Researcher: The target is a class II glutamine amidotransferase from Priestia: MCGIFGFIGSKPDLSLLKEIGELASTRGVHGWGVASDRYFEVGNGKLEQKIDILDSFKDESWLIGHCRLATFGNYNGVVQPLRSERHIFAHNGNVYNYKYLANYIHYTMKTDCDSEVIGALLDVGYSLRKVSQLLNQPYAILTTTKKGMSAIRKGLPLFVSEREEGTYFCSRAFDRSEPLKEGREYSYK

The starting design is a 64-residue minibinder: MERFRITFDPDSPERTVVIALPEGWRLRVTPEPGDAADVEVAADRNGIQVLSATGDHVRVRLER

Modeller: All structures and outcomes here are computed predictions, untested by experiment.

Researcher: How does the binder substitution Gln49Asp rank against the starting design, our first template?

Modeller: Below it, in predicted binding. Gln49, in the binder's fifth strand, rests against target Arg83. Aspartate might seem a natural partner for arginine, yet the variant cannot be placed reliably. Perhaps glutamine's reach and neutral amide matter more here than an opposite charge.

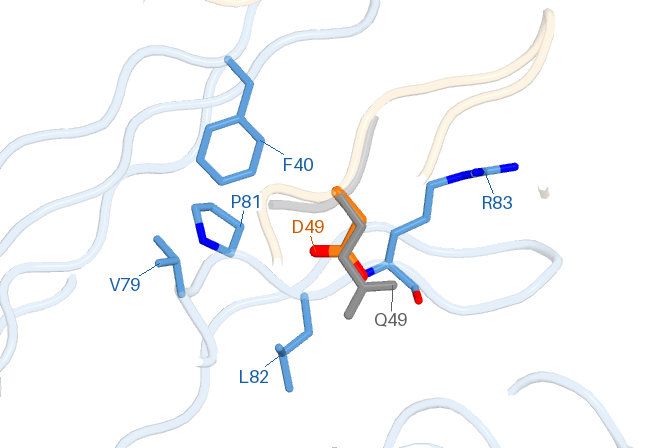
Gln49Asp near target Leu82 and Arg83, with the old side chain gray, the new one orange and target residues blue. Throughout, dashed lines are the polar contacts of just the one model drawn; the discussion ignores those that don't recur across predictions.

Researcher: Should Met1Ala be considered a downgrade?

Modeller: Yes, a predicted downgrade. Met1, in the binder's N-terminal loop, also leans on target Arg83, and with alanine the binding position becomes uncertain. A methyl group probably covers too little of the arginine's hydrocarbon stem.

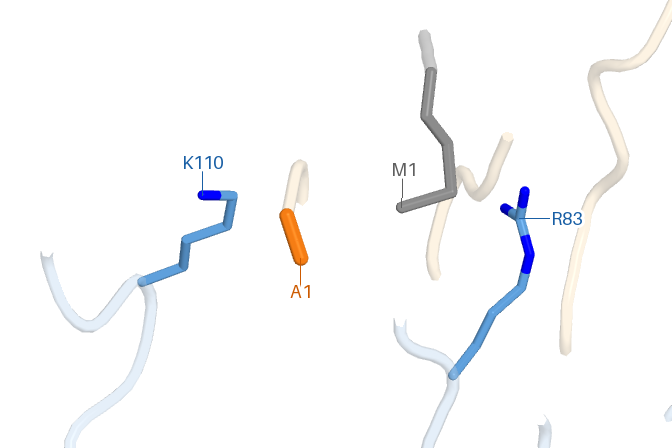
Met1Ala with target Arg83 and Lys110.

Researcher: Is Met1Ile worse at binding than the template?

Modeller: No, they are predicted to be comparable. Isoleucine keeps the contact with target Arg83, although the binder sits differently. That suggests a sizeable nonpolar side chain is enough. With no gain, Met1 stays.

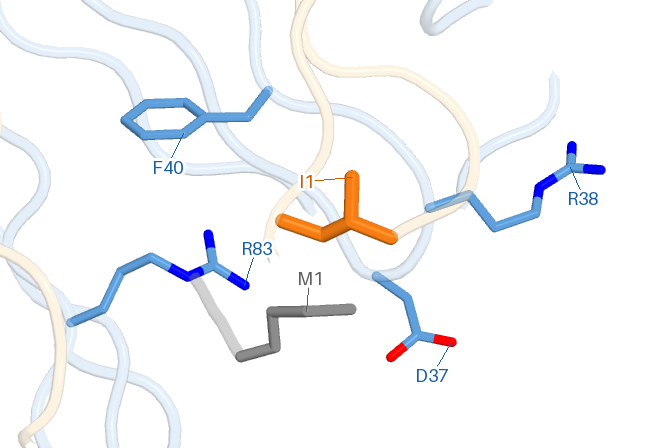
Met1Ile with target Arg38, Phe40 and Arg83.

Researcher: If I introduce Arg61Lys, does binding go down?

Modeller: No, it is predicted to go up. In the binder's sixth strand, both side chains lie against target Tyr39. Lysine keeps the positive charge and a long stem suited to an aromatic ring, but the unchanged contact doesn't explain the gain. Lys61 joins the template.

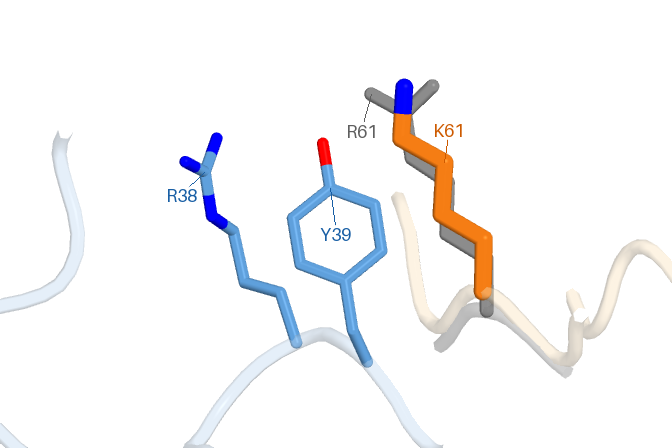
Arg61Lys with target Arg38 and Tyr39.

Researcher: Is the interaction likely to be reinforced by Met1Ser?

Modeller: No, likely undermined, and severely. Where methionine meets target Arg83, serine offers only a short polar group, and no dependable complex emerges. Together with alanine and isoleucine, this points to a need for nonpolar bulk.

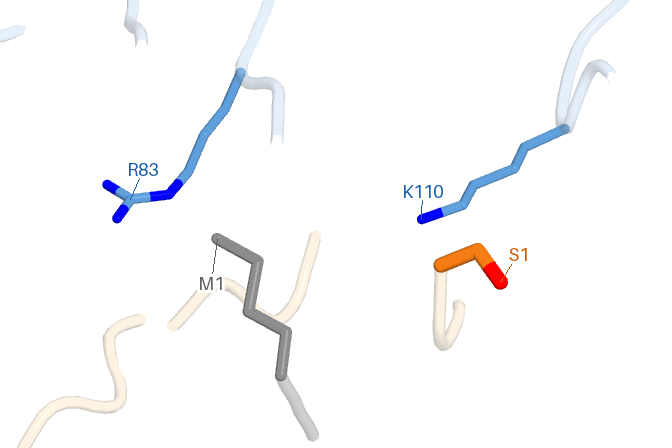
Met1Ser with target Arg83 and Lys110.

Researcher: Where does Leu51Glu rank against the template?

Modeller: Lower, by prediction. Leu51, in the fifth strand, only grazes target Val78 and Val79. Glutamate makes no lasting contact, and the binder shifts position. A charge may be unwelcome beside those valines, or may unsettle the binder's own strand.

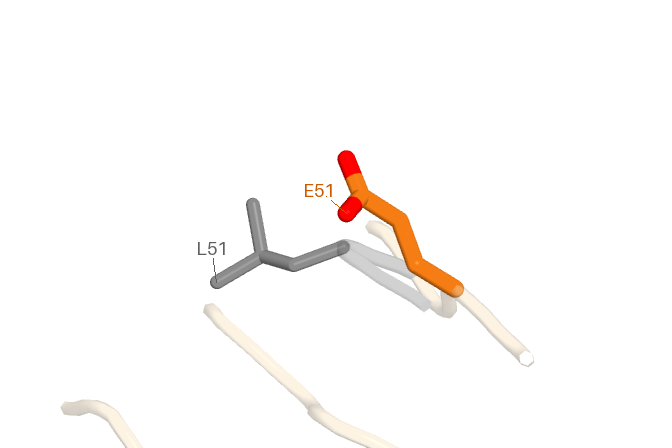
Leu51Glu in the binder.

Researcher: Would Glu32Gln/Val50Asn count as a downgrade?

Modeller: Yes, a large predicted one, with no trustworthy placement. Binder loop residue Glu32 forms a salt bridge with target Lys50, while Val50, in the fifth strand, nestles against target Phe40, Val42 and Val79. The pair removes a charge and puts a polar amide at a hydrophobic patch. Either could be responsible.

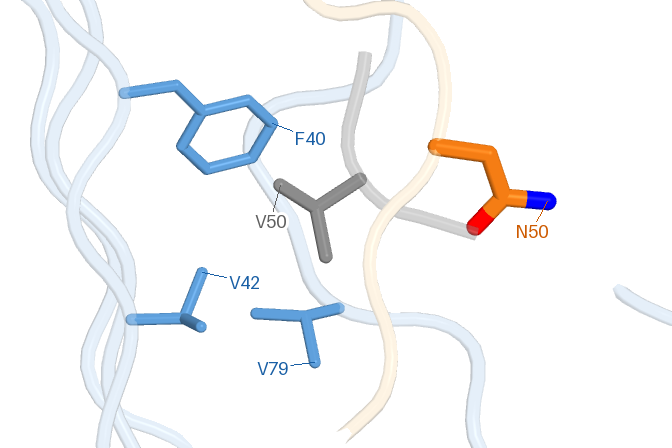
Val50Asn with target Phe40, Val42 and Val79.

Researcher: Does Leu51Val bind worse than the template?

Modeller: No, better in the prediction. Valine still only brushes target Val78 and Val79, and now Gly77 too. Elsewhere, binder Gly55 gains a backbone-to-backbone hydrogen bond with target Asn44, and binder His57 settles against target Glu41. Valine favors strands more than leucine or glutamate does, so it may help by steadying the binder. Val51 is carried forward.

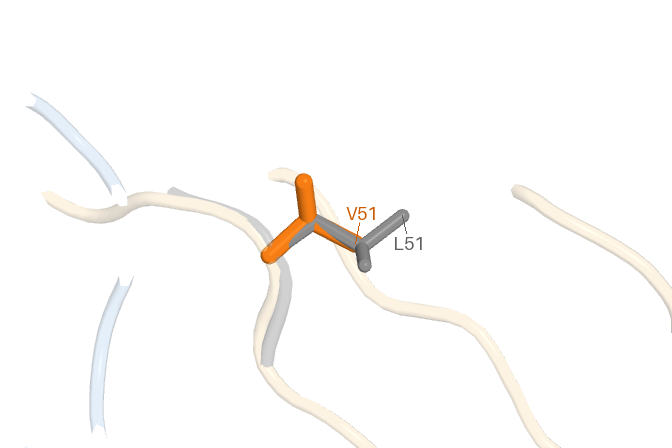
Leu51Val in the binder.

Researcher: If I put Gln49Asp into this updated template, does binding drop?

Modeller: Yes, it is predicted to drop sharply. Gln49 still lies along target Arg83 in the template, and aspartate again leaves the arrangement unresolved. The same direction in two backgrounds strengthens the inference that a short acid cannot stand in for glutamine.

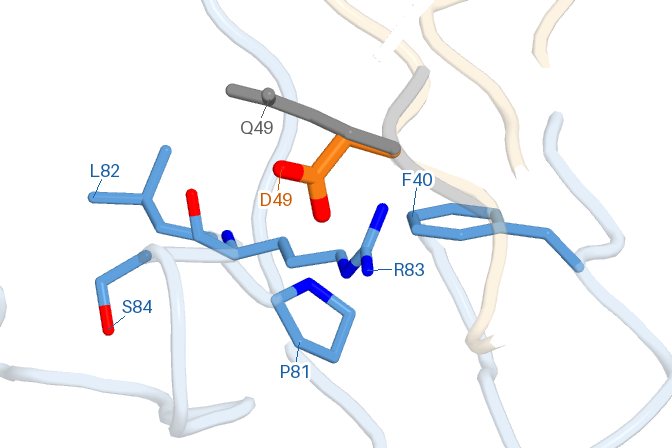
Gln49Asp with target Pro81, Leu82 and Arg83.

Researcher: Is Ala53Ser likely to strengthen the interaction?

Modeller: No, it is expected to weaken it greatly. Ala53, in the fifth strand, touches target Val42, and the serine variant has no clear docking position. The added hydroxyl may be costly against a nonpolar side chain that cannot hydrogen-bond with it.

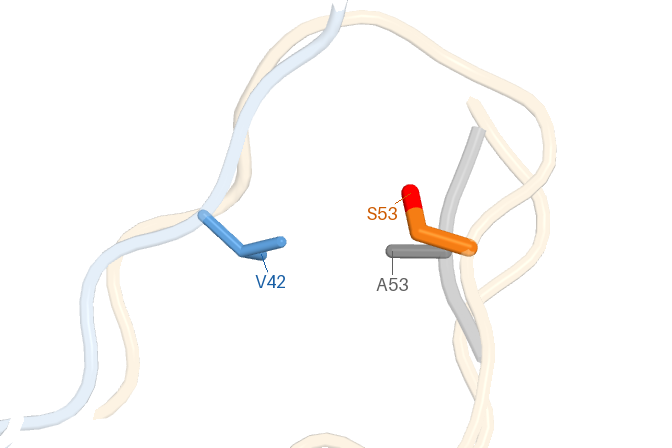
Ala53Ser with target Val42.

Researcher: How should Ala43Ile be ranked?

Modeller: Far below the template in predicted binding. Ala43, in the binder's fourth strand, has no persistent target contact, yet isoleucine leaves the complex ill-defined. The contacts don't explain this. Extra bulk might disturb the fold or neighboring Asp44, which forms a salt bridge with target Arg83.

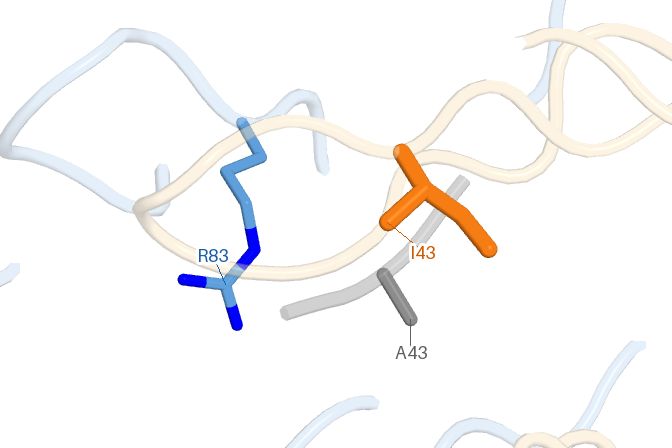
Ala43Ile with target Arg83.

Researcher: Is Val50Tyr/Val58Ala a downgrade?

Modeller: Yes, it is modelled as one. Binder Val50 fits against target Phe40, Val42 and Val79, and Val58, in the sixth strand, shares a backbone hydrogen bond with target Val42. The variant docks differently, with neither position holding a contact. Tyrosine may be too large, or alanine may loosen the strand, but their effects can't be separated.

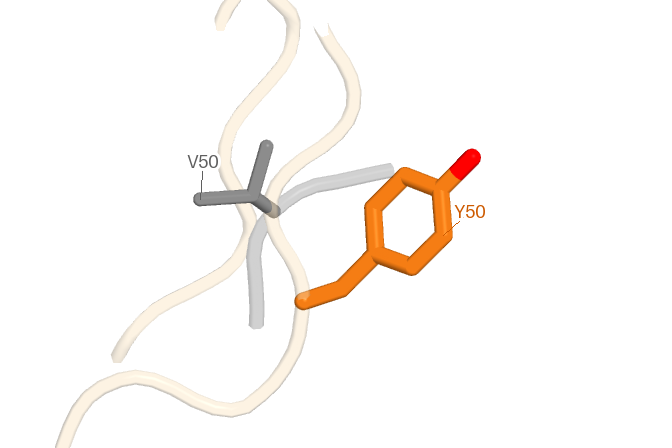
Val50Tyr in the binder.

Researcher: Is Pro13Asp a poorer binder than the template?

Modeller: No, it is predicted to be a better one. Position 13 lies in a binder loop where neither residue makes steady contact with the target, so the interface offers no explanation. A change in loop geometry or overall charge is possible. The template takes on Asp13.

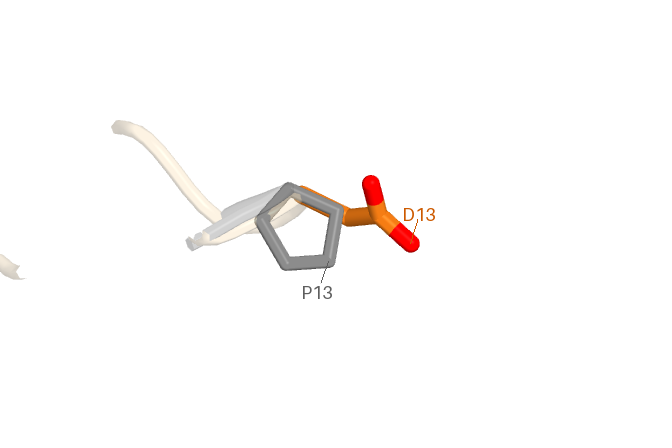
Pro13Asp in the binder.

Researcher: With Gln49Asp/Val50Met, does binding go down?

Modeller: Yes, the predicted fall is steep, and the binder's location is uncertain. The pair alters both the contact with target Arg83 and the one with target Phe40, Val42 and Val79. Aspartate has already fared poorly alone, so this says little about methionine.

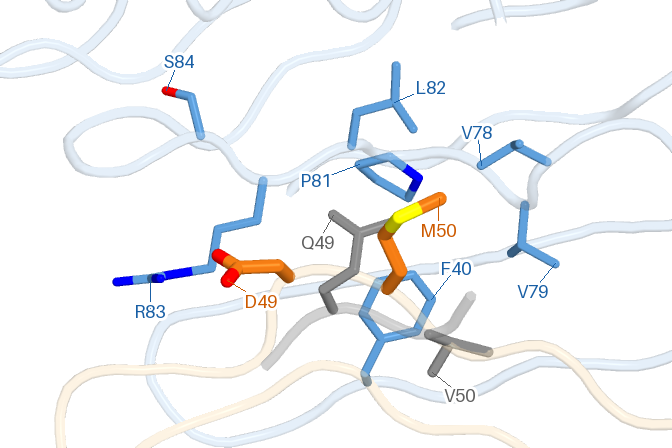
Gln49Asp/Val50Met with target Phe40, Val79 and Arg83.

Researcher: Is Gln49Tyr/Asp56Gly likely to reinforce the interaction?

Modeller: No, it likely undermines it badly, and no reliable arrangement appears. Tyrosine puts a bulky ring where glutamine meets target Arg83. Asp56, in a binder loop, only skims target Trp32, Val42, Gly43, Asn44 and Lys50, but glycine could make that loop too flexible. Neither substitution is isolated.

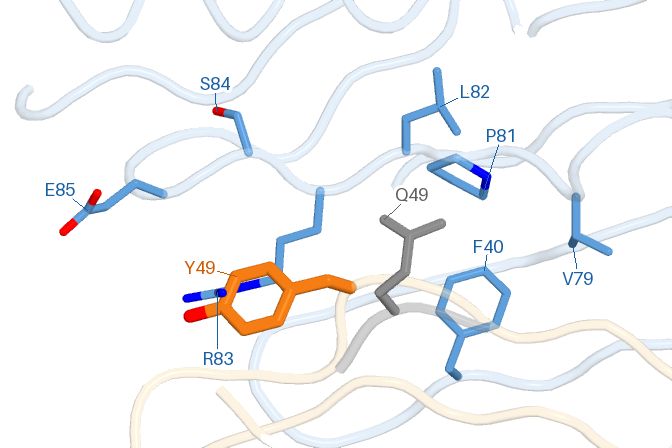
Gln49Tyr with target Leu82, Arg83 and Ser84.

Researcher: How does Pro31Ala/Asp56Asn compare with the template?

Modeller: It is predicted to rank above it. Position 31, in the binder's third strand, has no steady target contact either way. Asn56 keeps aspartate's shape and light contacts without the charge, and neighboring His57 now reaches target Lys50. Alanine may regularize the strand, or asparagine may suit the loop, so neither gets sole credit. Both enter the template.

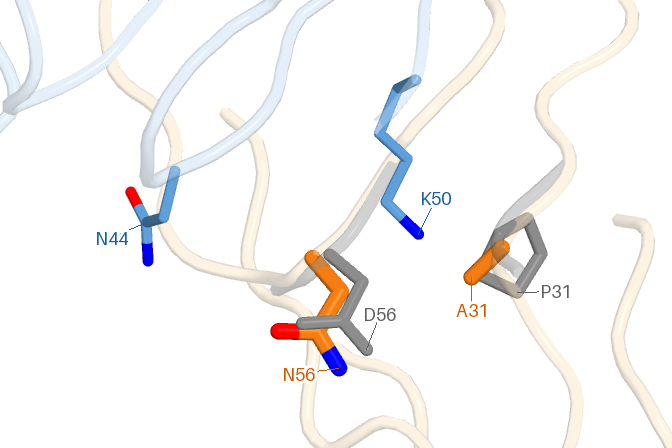
Pro31Ala/Asp56Asn with target Asn44 and Lys50.

Researcher: Should I regard Ile48Gln/Arg59Gly as a downgrade?

Modeller: Yes, a major one by prediction, with no credible docking. Ile48, in the fifth strand, sits against target Tyr39 and Phe40. Arg59, in the sixth, lies along target Tyr39 and Glu41, forms a salt bridge with that glutamate and hydrogen-bonds to target Ser56. Making one polar and stripping the other's side chain plausibly costs both packing and charge pairing, in unknown shares.

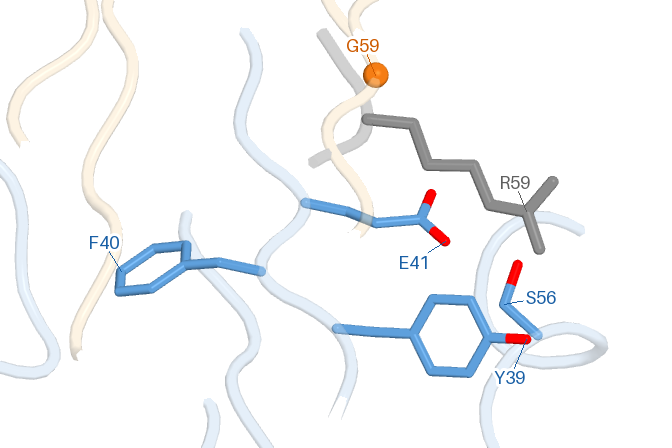
Arg59Gly with target Tyr39, Glu41 and Ser56.

Researcher: Is Leu62Gly worse at binding?

Modeller: Yes, far worse in the prediction. This sixth-strand position keeps its backbone hydrogen bond with target Arg38 but loses leucine's packing against it. Binder Ile48 also loses touch with target Tyr39, and binder Arg59 trades its hydrogen bond to target Ser56 for one to Tyr39. The backbone bond alone seems insufficient, and flexible glycine may also fray the strand.

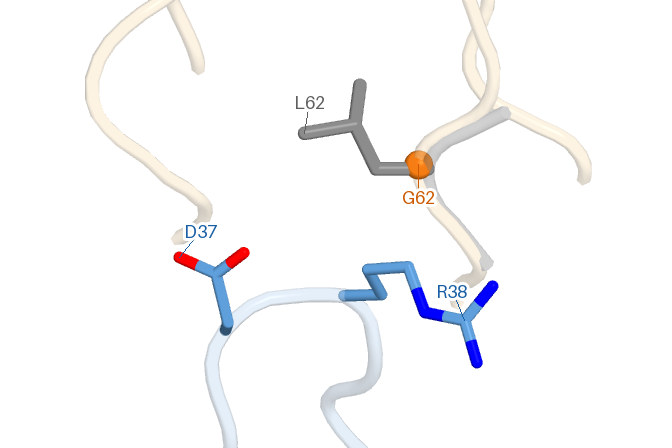
Leu62Gly with target Asp37 and Arg38.

Researcher: Which design is best overall?

Modeller: The template carrying Pro13Asp/Pro31Ala/Leu51Val/Asp56Asn/Arg61Lys. It is predicted to bind far better than the start, with a confidently modelled interface. Its sequence is: MERFRITFDPDSDERTVVIALPEGWRLRVTAEPGDAADVEVAADRNGIQVVSATGNHVRVKLER

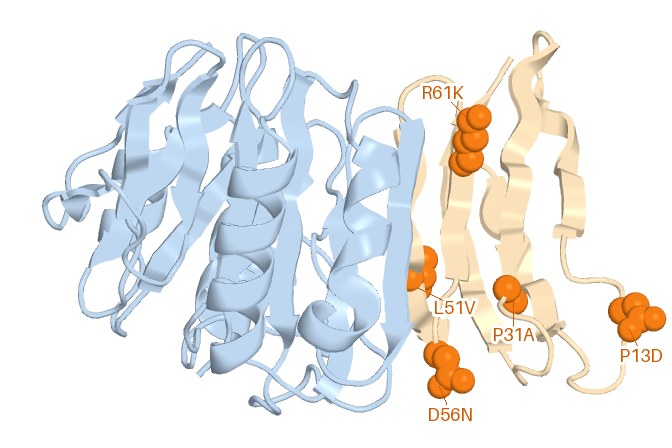
The final complex, with the target pale blue, the binder pale orange and side chains that differ from the start as orange spheres.

Researcher: What does this target want from a binder?

Modeller: The predictions favor a strand paired with the target's own, with binder Val58, Val60 and Leu62 making backbone hydrogen bonds to target Val42, Phe40 and Arg38. Nonpolar side chains accompany it: Ile48, Val50, Ala53 and Val60 cover target Tyr39, Phe40, Val42 and Val79, and Leu62 lies against Arg38.

Around target Arg83, they favor nonpolar bulk at binder position 1 and glutamine at 49, which in the final model also hydrogen-bonds to the arginine's backbone. Salt bridges join binder Asp44 to target Arg83, Glu32 to target Lys50 and Arg59 to target Glu41, though none is tested alone. Binder His57 also hydrogen-bonds to Glu41, and Gly55 to target Asn44.

The predicted gains come from conservative or peripheral changes: Lys61, Val51, Asp13, and Ala31 with Asn56. The predictions disfavor small residues at 1, acids at 49 or 51, serine at 53, isoleucine at 43 and glycine at 62. Every pair that replaces Val50 also fares worse, so keeping that valine is the cautious choice.